The target is mitochondrial hydroxymethylglutaryl-CoA lyase.

Target sequence: YVRFFSVSWQVAAGAREVSIFGAASELFTKKNINCSIEESLERFRDVLSAAKEASIPVRGYVSCVLGCPYEGKIAPSKVAEVSKKMYAMGCYEISLGDTIGVGTPGDMKEMLSAVMKEVPVEALAVHCHDTYGQALANTLVALQMGVSVVDSSVAGLGGCPYAQGASGNVATEDMVYMLHGLGIHTGVELPKLLEAGAFICKTLNRRTNSKVAQALCKL

Starting minibinder sequence: GDFEVREIEVDGETFYLLMFFDEDGRLQSAEVFDKDGDQPENLLVVLENEEDEDGNPVVRIVEVKLLR

Predicted starting complex, target first:
Amino acid sequence: YVRFFSVSWQVAAGAREVSIFGAASELFTKKNINCSIEESLERFRDVLSAAKEASIPVRGYVSCVLGCPYEGKIAPSKVAEVSKKMYAMGCYEISLGDTIGVGTPGDMKEMLSAVMKEVPVEALAVHCHDTYGQALANTLVALQMGVSVVDSSVAGLGGCPYAQGASGNVATEDMVYMLHGLGIHTGVELPKLLEAGAFICKTLNRRTNSKVAQALCKL
Amino acid sequence: GDFEVREIEVDGETFYLLMFFDEDGRLQSAEVFDKDGDQPENLLVVLENEEDEDGNPVVRIVEVKLLR
Repeated sequence: YVRFFSVSWQVAAGAREVSIFGAASELFTKKNINCSIEESLERFRDVLSAAKEASIPVRGYVSCVLGCPYEGKIAPSKVAEVSKKMYAMGCYEISLGDTIGVGTPGDMKEMLSAVMKEVPVEALAVHCHDTYGQALANTLVALQMGVSVVDSSVAGLGGCPYAQGASGNVATEDMVYMLHGLGIHTGVELPKLLEAGAFICKTLNRRTNSKVAQALCKL
Repeated sequence: GDFEVREIEVDGETFYLLMFFDEDGRLQSAEVFDKDGDQPENLLVVLENEEDEDGNPVVRIVEVKLLR
């Protein structure tokens, strides 16, 4: 069973959780929140303390795990270091984000191998952007290595606004199509998901980024 | 599961709330988009599963605000 996670958790009903957004890149952190990685971690400690007092779980997100628009390549050991620190501070889950979508399957394998030495695989998620068309392949590698949580967005909408060439999140429709073909239960009815994606794209006057939705519309 | 889209306005800005429901009609998940299709990180939306007088599930928007 693979659990899907929307990046808009602050709207989730019934259960409340907080996300904190870190990065594995000093330059990305400086550009986005005007501090160092270590300073960002100190700010997160305050959030985690407040959330613990309120009995609210905290999910950690780490940007740039396969590359940074400002620094280029990011060492897998740096990703593991940041992930370890966020997990040790109390994040129940660490989502590993390929912010600019530059990663390939080999990069995903190398990065995950390093992170899994520090964080249990059961506490990991992957967040792959499809900028270079690799999100599904990278996700498949992560699944084969034991990751069971995947971040995606309906119609592939949204994405990091700071990423060069950001085409957005991997489409939930494309992910579900792949997972169902693997015999994996998702709790998602693909026809209903496709209908919702078409509705929201029409509402926003945008074309879907989902290849599955595009193919089914032509048929 | 079914879905619903609600338009919400906060401080003159328009957002779209896409909600997915399970087979019992309870809110399963939601995504928020601004008018450009981007996902706002500075918007709080609080939703509650409630029931009407006939016991049918309904979702109420409890709070909507922009965060700093």

All structures and binding outcomes described here are computed predictions, not measurements.

## Design 1: L18A+F20E

The L18A+F20E mutations severely compromise predicted affinity, so the starting design remains the current lead. On the binder's second strand, L18 rests against target V154 and I200, and F20 against target V154, L193 and A196. The variant cannot be placed reliably on the target. Shrinking one side chain and charging the other probably leaves this hydrophobic patch without a suitable partner.

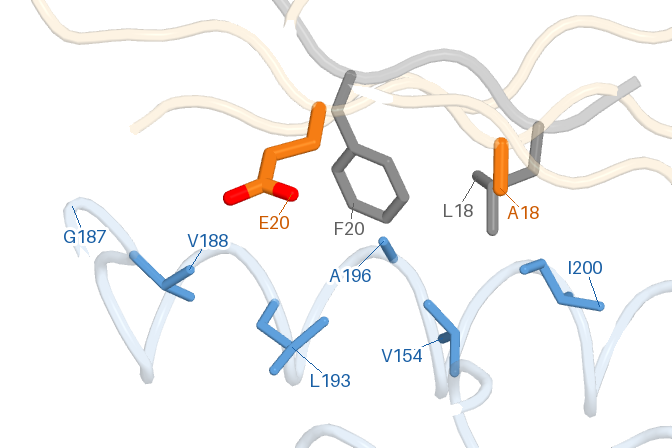
L18A+F20E near target V154, L193, A196 and I200, with old side chains gray, new ones orange and target residues blue. These views use one predicted model apiece and draw its polar contacts as dashes; only those that persist from model to model count as bonds in the text.

## Design 2: F3L+L43K

The predicted affinity of the F3L+L43K variant comes out far behind that of the current lead. Binder F3, on the first strand, lies against target helix residues E195, A196 and F199, while fourth-strand L43 has no consistent target contact. No dependable binding mode emerges for the variant. Leucine may cover the helix less well, or lysine may disturb the binder's sheet.

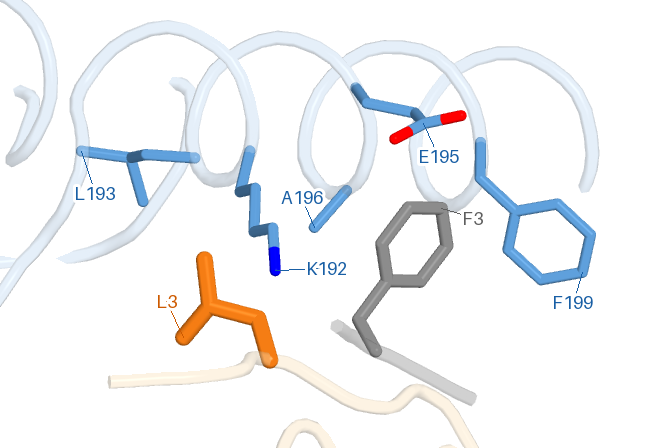
F3L beside target E195, A196 and F199.

## Design 3: G37A+Q39H

Computationally, the binder carrying G37A+Q39H binds more favorably than the current lead and replaces it. Both positions are in a binder loop. A37 keeps glycine's backbone hydrogen bond to target G158 and adds packing against target L204 and R206. H39 retains glutamine's contact with target V7 and hydrogen bond to S153, but loses the G158 contact and N169 hydrogen bond. Alanine's methyl group plausibly fills a small gap, though neither mutation is tested alone.

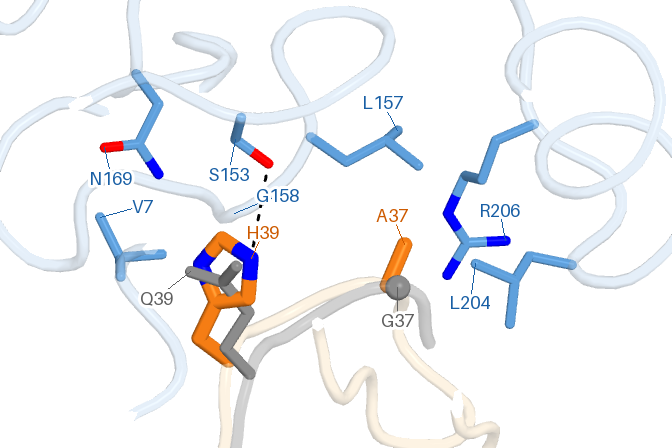
G37A+Q39H with target V7, S153, G158, N169, L204 and R206.

## Design 4: G1S+F3W

For the G1S+F3W variant, the modelled interface binds better, and both mutations join the current lead. Binder G1 only grazes target E189 and K192, whereas S1 hydrogen-bonds to E189. Binder W3 keeps phenylalanine's contacts with target E195, A196 and F199, reaches K192 and hydrogen-bonds to E195. Elsewhere, binder V46 meets target R16, and binder L18 loses target I200. Tryptophan's broad ring and NH donor seem suited to this partly polar helix, but serine may share the credit.

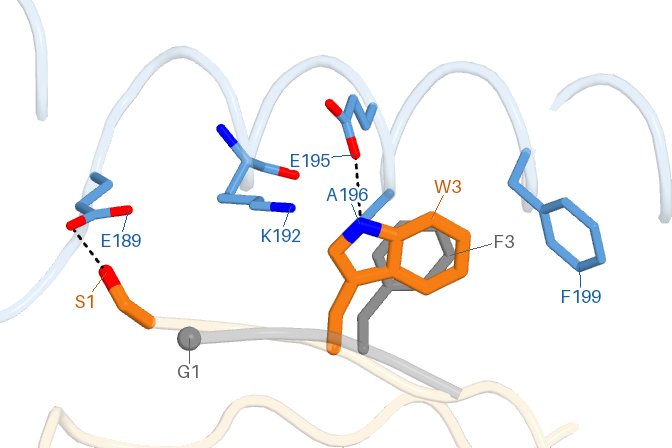
G1S+F3W with target E189, K192, E195, A196 and F199.

## Design 5: L27W+S29G

L27W+S29G seems to hurt predicted binding badly and is dropped. In the current lead, loop residue L27 touches target A13, which third-strand S29 only brushes. The variant has no trustworthy placement. Tryptophan could be too bulky here, or glycine could loosen the strand.

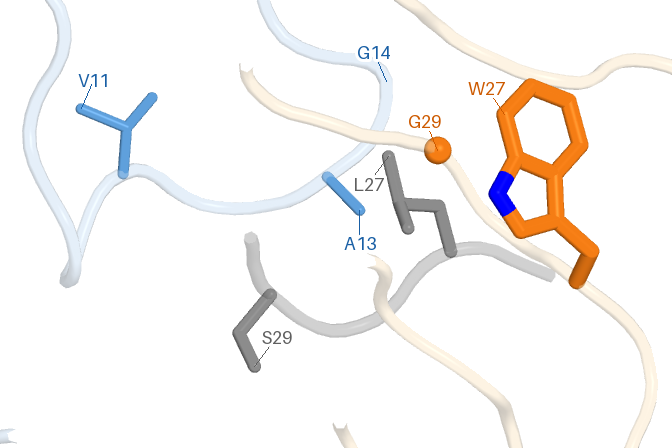
L27W+S29G laid onto the earlier design's pose, near target V11, A13 and G14.

## Design 6: L27Y+A37V

The binder with L27Y+A37V is a weaker predicted hit than the current lead. Binder Y27 preserves leucine's contact with target A13, but V37 loses alanine's backbone bond to target G158 and its packing against L204 and R206. Hydrogen bonds from binder D36 to target R206 and binder Q28 to target G187 also disappear. Branched valine may not fit where alanine does, although tyrosine could contribute.

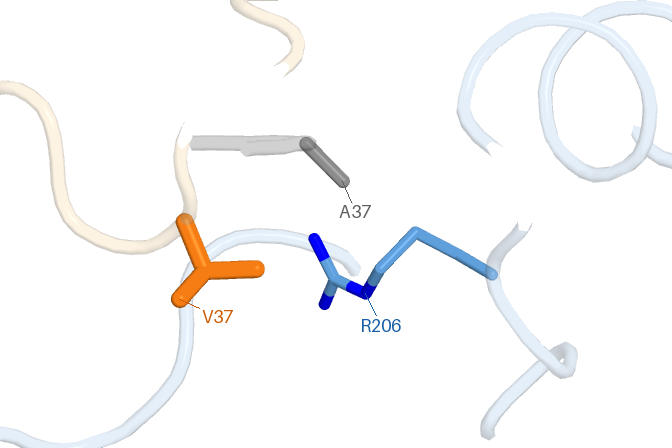
A37V near target R206, with the old binder laid onto the new pose.

## Design 7: V32A+V46E

The V32A+V46E mutations leave predicted affinity about the same and are not carried forward. Third-strand A32 touches target W9, where valine had no stable contact. Fourth-strand E46 keeps valine's contact with target R16 and adds a salt bridge, while binder H39 picks up target S8. The charge pair may only repay the cost of shedding water, or the mutations may offset each other.

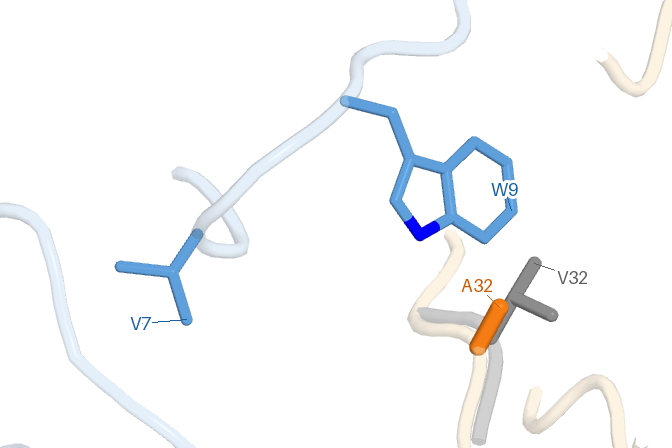
V32A beside target V7 and W9.

## Design 8: E31I+E41T

Set against the current lead, the E31I+E41T variant comes out behind in computed affinity. Binder E31, on the third strand, hydrogen-bonds to target S153 and the backbone of V154. I31 lies against target S6 and S153, but its side chain cannot form either bond. Binder loop position 41 has no lasting contact before or after, so the missing hydrogen bonds are the likelier cause.

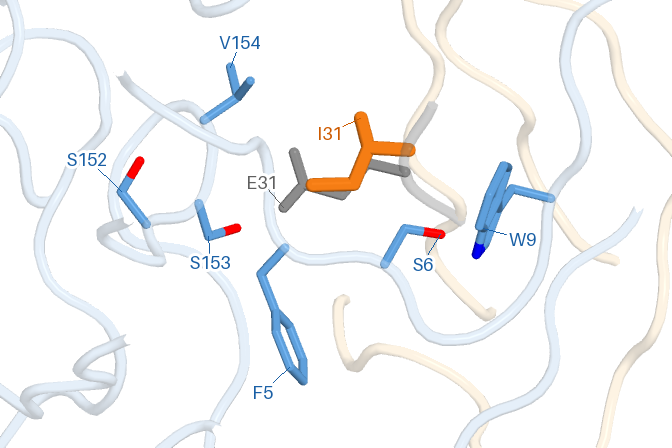
E31I with target S6, S153 and V154.

## Design 9: Q28T+E31W

In the computation, the binder carrying Q28T+E31W binds far less favorably than the current lead. Third-strand Q28 hydrogen-bonds to the target backbone at T186 and G187, while the shorter T28 merely skims target V11. Binder W31 contacts target S6, S153 and V154 and bonds to the S152 backbone, but lacks glutamate's original hydrogen bonds. Extra bulk apparently cannot make up for disrupting both polar attachments.

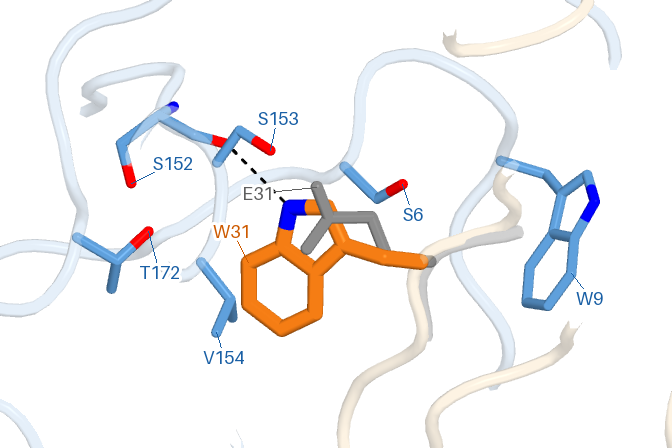
E31W among target S6, S152, S153 and V154.

## Design 10: L43K+E48A

For the L43K+E48A variant, the interface is predicted to bind far worse, and the current lead stands. Neither fourth-strand position holds a steady target contact before or after, yet the binder shifts and its H39 loses the hydrogen bond to target S153. Contacts at the mutated sites do not explain this. L43K also appears in design 2, suggesting that leucine supports the binder's shape, though it is never changed alone.

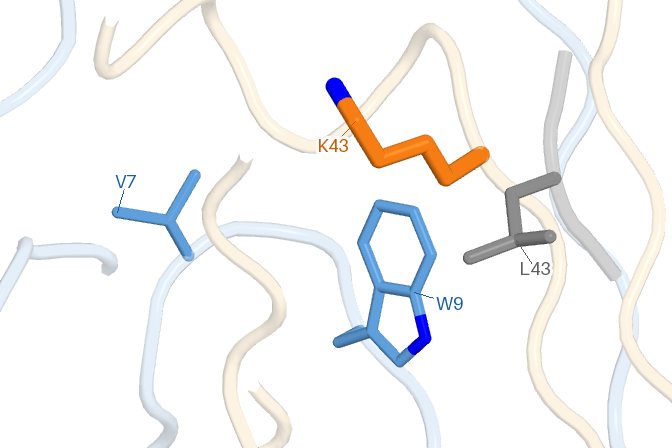
L43K with target V7 and W9.

## Design 11: A30Y+E31F

A30Y+E31F appears to hurt modelled binding and is set aside. On the third strand, A30 lightly touches target S8 and V11, whereas Y30 packs against and hydrogen-bonds to target Q10. Binder F31 contacts target S153 and V154 without glutamate's hydrogen bonds. Binder L18 and H39 also gain contacts, but the additions seem insufficient to replace the E31 carboxylate, in line with designs 8 and 9.

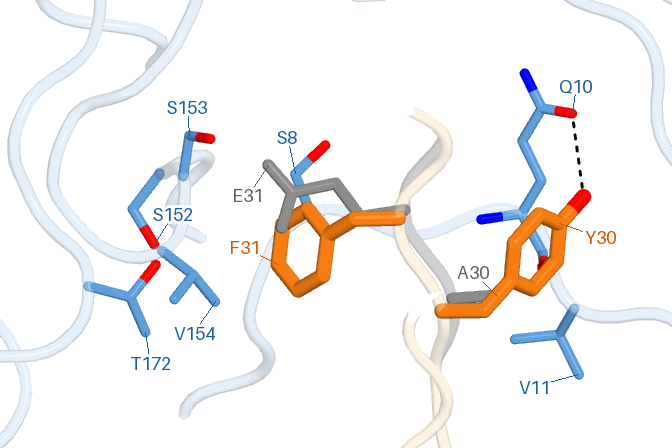
A30Y+E31F with target S8, Q10, V11, S153 and V154.

## Design 12: M19I+L44F

The binder with M19I+L44F is a stronger predicted hit and becomes the current lead. Neither second-strand position 19 nor fourth-strand position 44 engages the target consistently, before or after, and binder V46 loses its contact with target R16. The contacts therefore do not account for the gain. Isoleucine and phenylalanine both suit strands, so a better-supported binder sheet is one possibility.

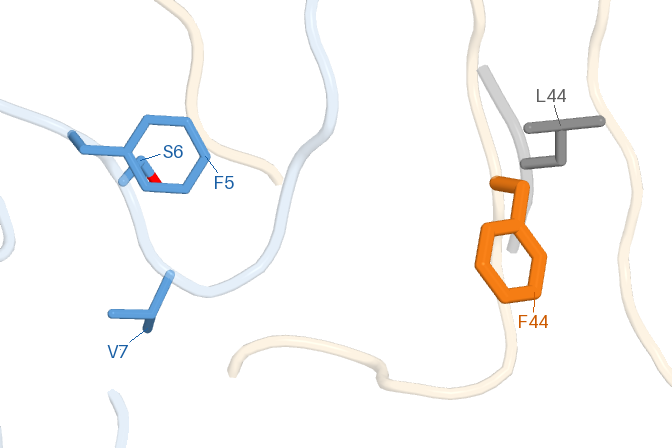
L44F with target F5, S6 and V7.

## Design 13: F33L+E41I

The F33L+E41I mutations sharply reduce expected affinity and are not kept. Third-strand L33 still meets target L157, I200 and L204, while binder position 41 trades faint contact with target P161 and Y162 for faint contact with S8. Binder A37 moves from target L204 and R206 to L157, and binder D2 loses a salt bridge to target K192. The phenylalanine ring may fill the hydrophobic patch in a way that positions its neighbors, though E41I cannot be excluded as a cause.

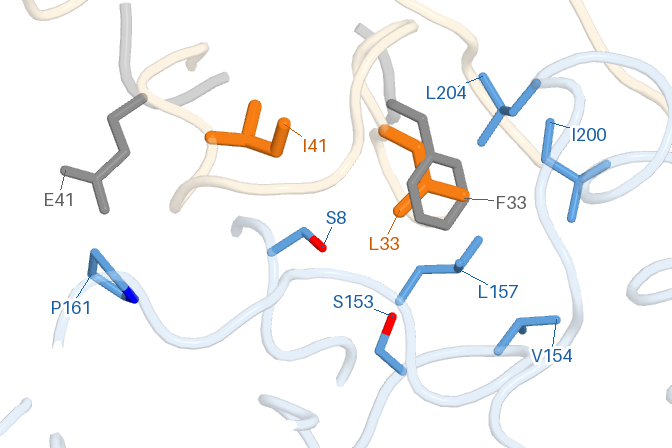
F33L+E41I with target S8, L157, P161, I200 and L204.

## Design 14: E41L+E63P

The predicted affinity of the E41L+E63P variant falls behind that of the current lead. Binder E41 grazes target P161 and Y162, and fifth-strand E63 grazes target R16. Neither replacement holds a contact, but such marginal losses explain little. Proline lacks a backbone NH and may disrupt strand pairing, and losing the charge at position 41 could also matter.

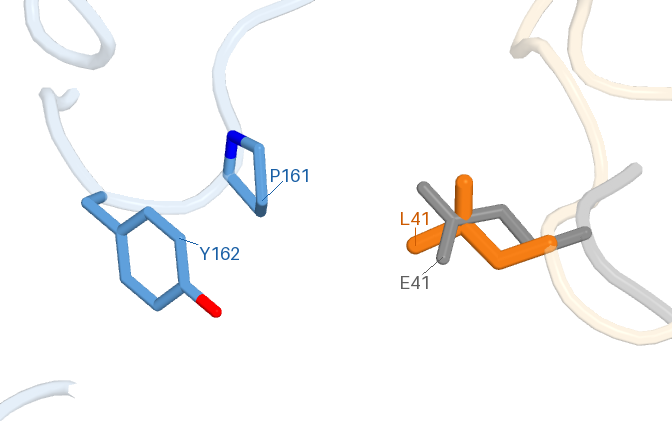
E41L near target P161 and Y162.

## Design 15: L17M+E48Q

Computationally, the binder carrying L17M+E48Q binds comparably to the current lead, which is retained. Second-strand position 17 has no regular target contact with either side chain. Binder Q48 gives up glutamate's glancing contact with target G14, and binder L18 gains target A196. These conservative changes probably lie too far from the main contacts to matter.

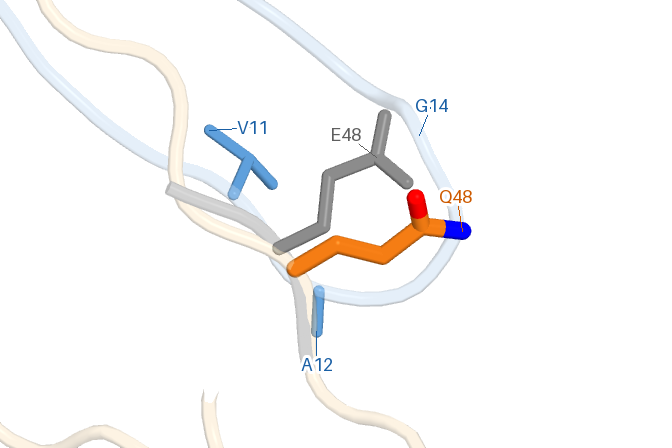
E48Q near target V11, A12 and G14.

## The final design

The best design is design 12, which carries G1S+F3W+M19I+G37A+Q39H+L44F. It is predicted to bind far better than the starting design, and its interface is modelled with confidence.

Final sequence: SDWEVREIEVDGETFYLLIFFDEDGRLQSAEVFDKDADHPENLFVVLENEEDEDGNPVVRIVEVKLLR

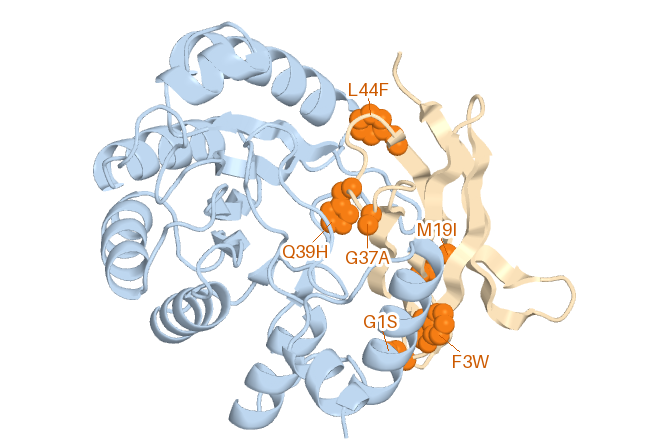
The whole final complex, with the target pale blue, the binder pale orange and side chains that differ from the start as orange spheres.

## What this target wants

The predictions favor hydrophobic coverage of target V154, L157 and the helix face from L193 to L204. Binder W3, V5, Y16, L18, F20 and F33 supply it, with aromatic rings apparently preferred at positions 3 and 33.

Around that patch, they favor specific polar partners: binder E31 for target S153 and the V154 backbone, binder H39 for target S153, and binder Q28 for the target G187 backbone. Binder S1 and D2 pair with target E189 and K192. Alanine at binder position 37 seems small enough to preserve the loop's backbone bonds to target G158 and R206 while adding packing.

The predictions argue against hydrophobic replacements for binder E31 or E41, smaller or charged residues on the hydrophobic patch, valine at 37, lysine at 43, large aromatics at 27, and glycine or proline within strands. All mutations come in pairs, so each single-position preference is an inference. I19 and F44 are worth keeping together despite lacking steady target contacts, since added contacts alone are a poor guide to predicted binding here.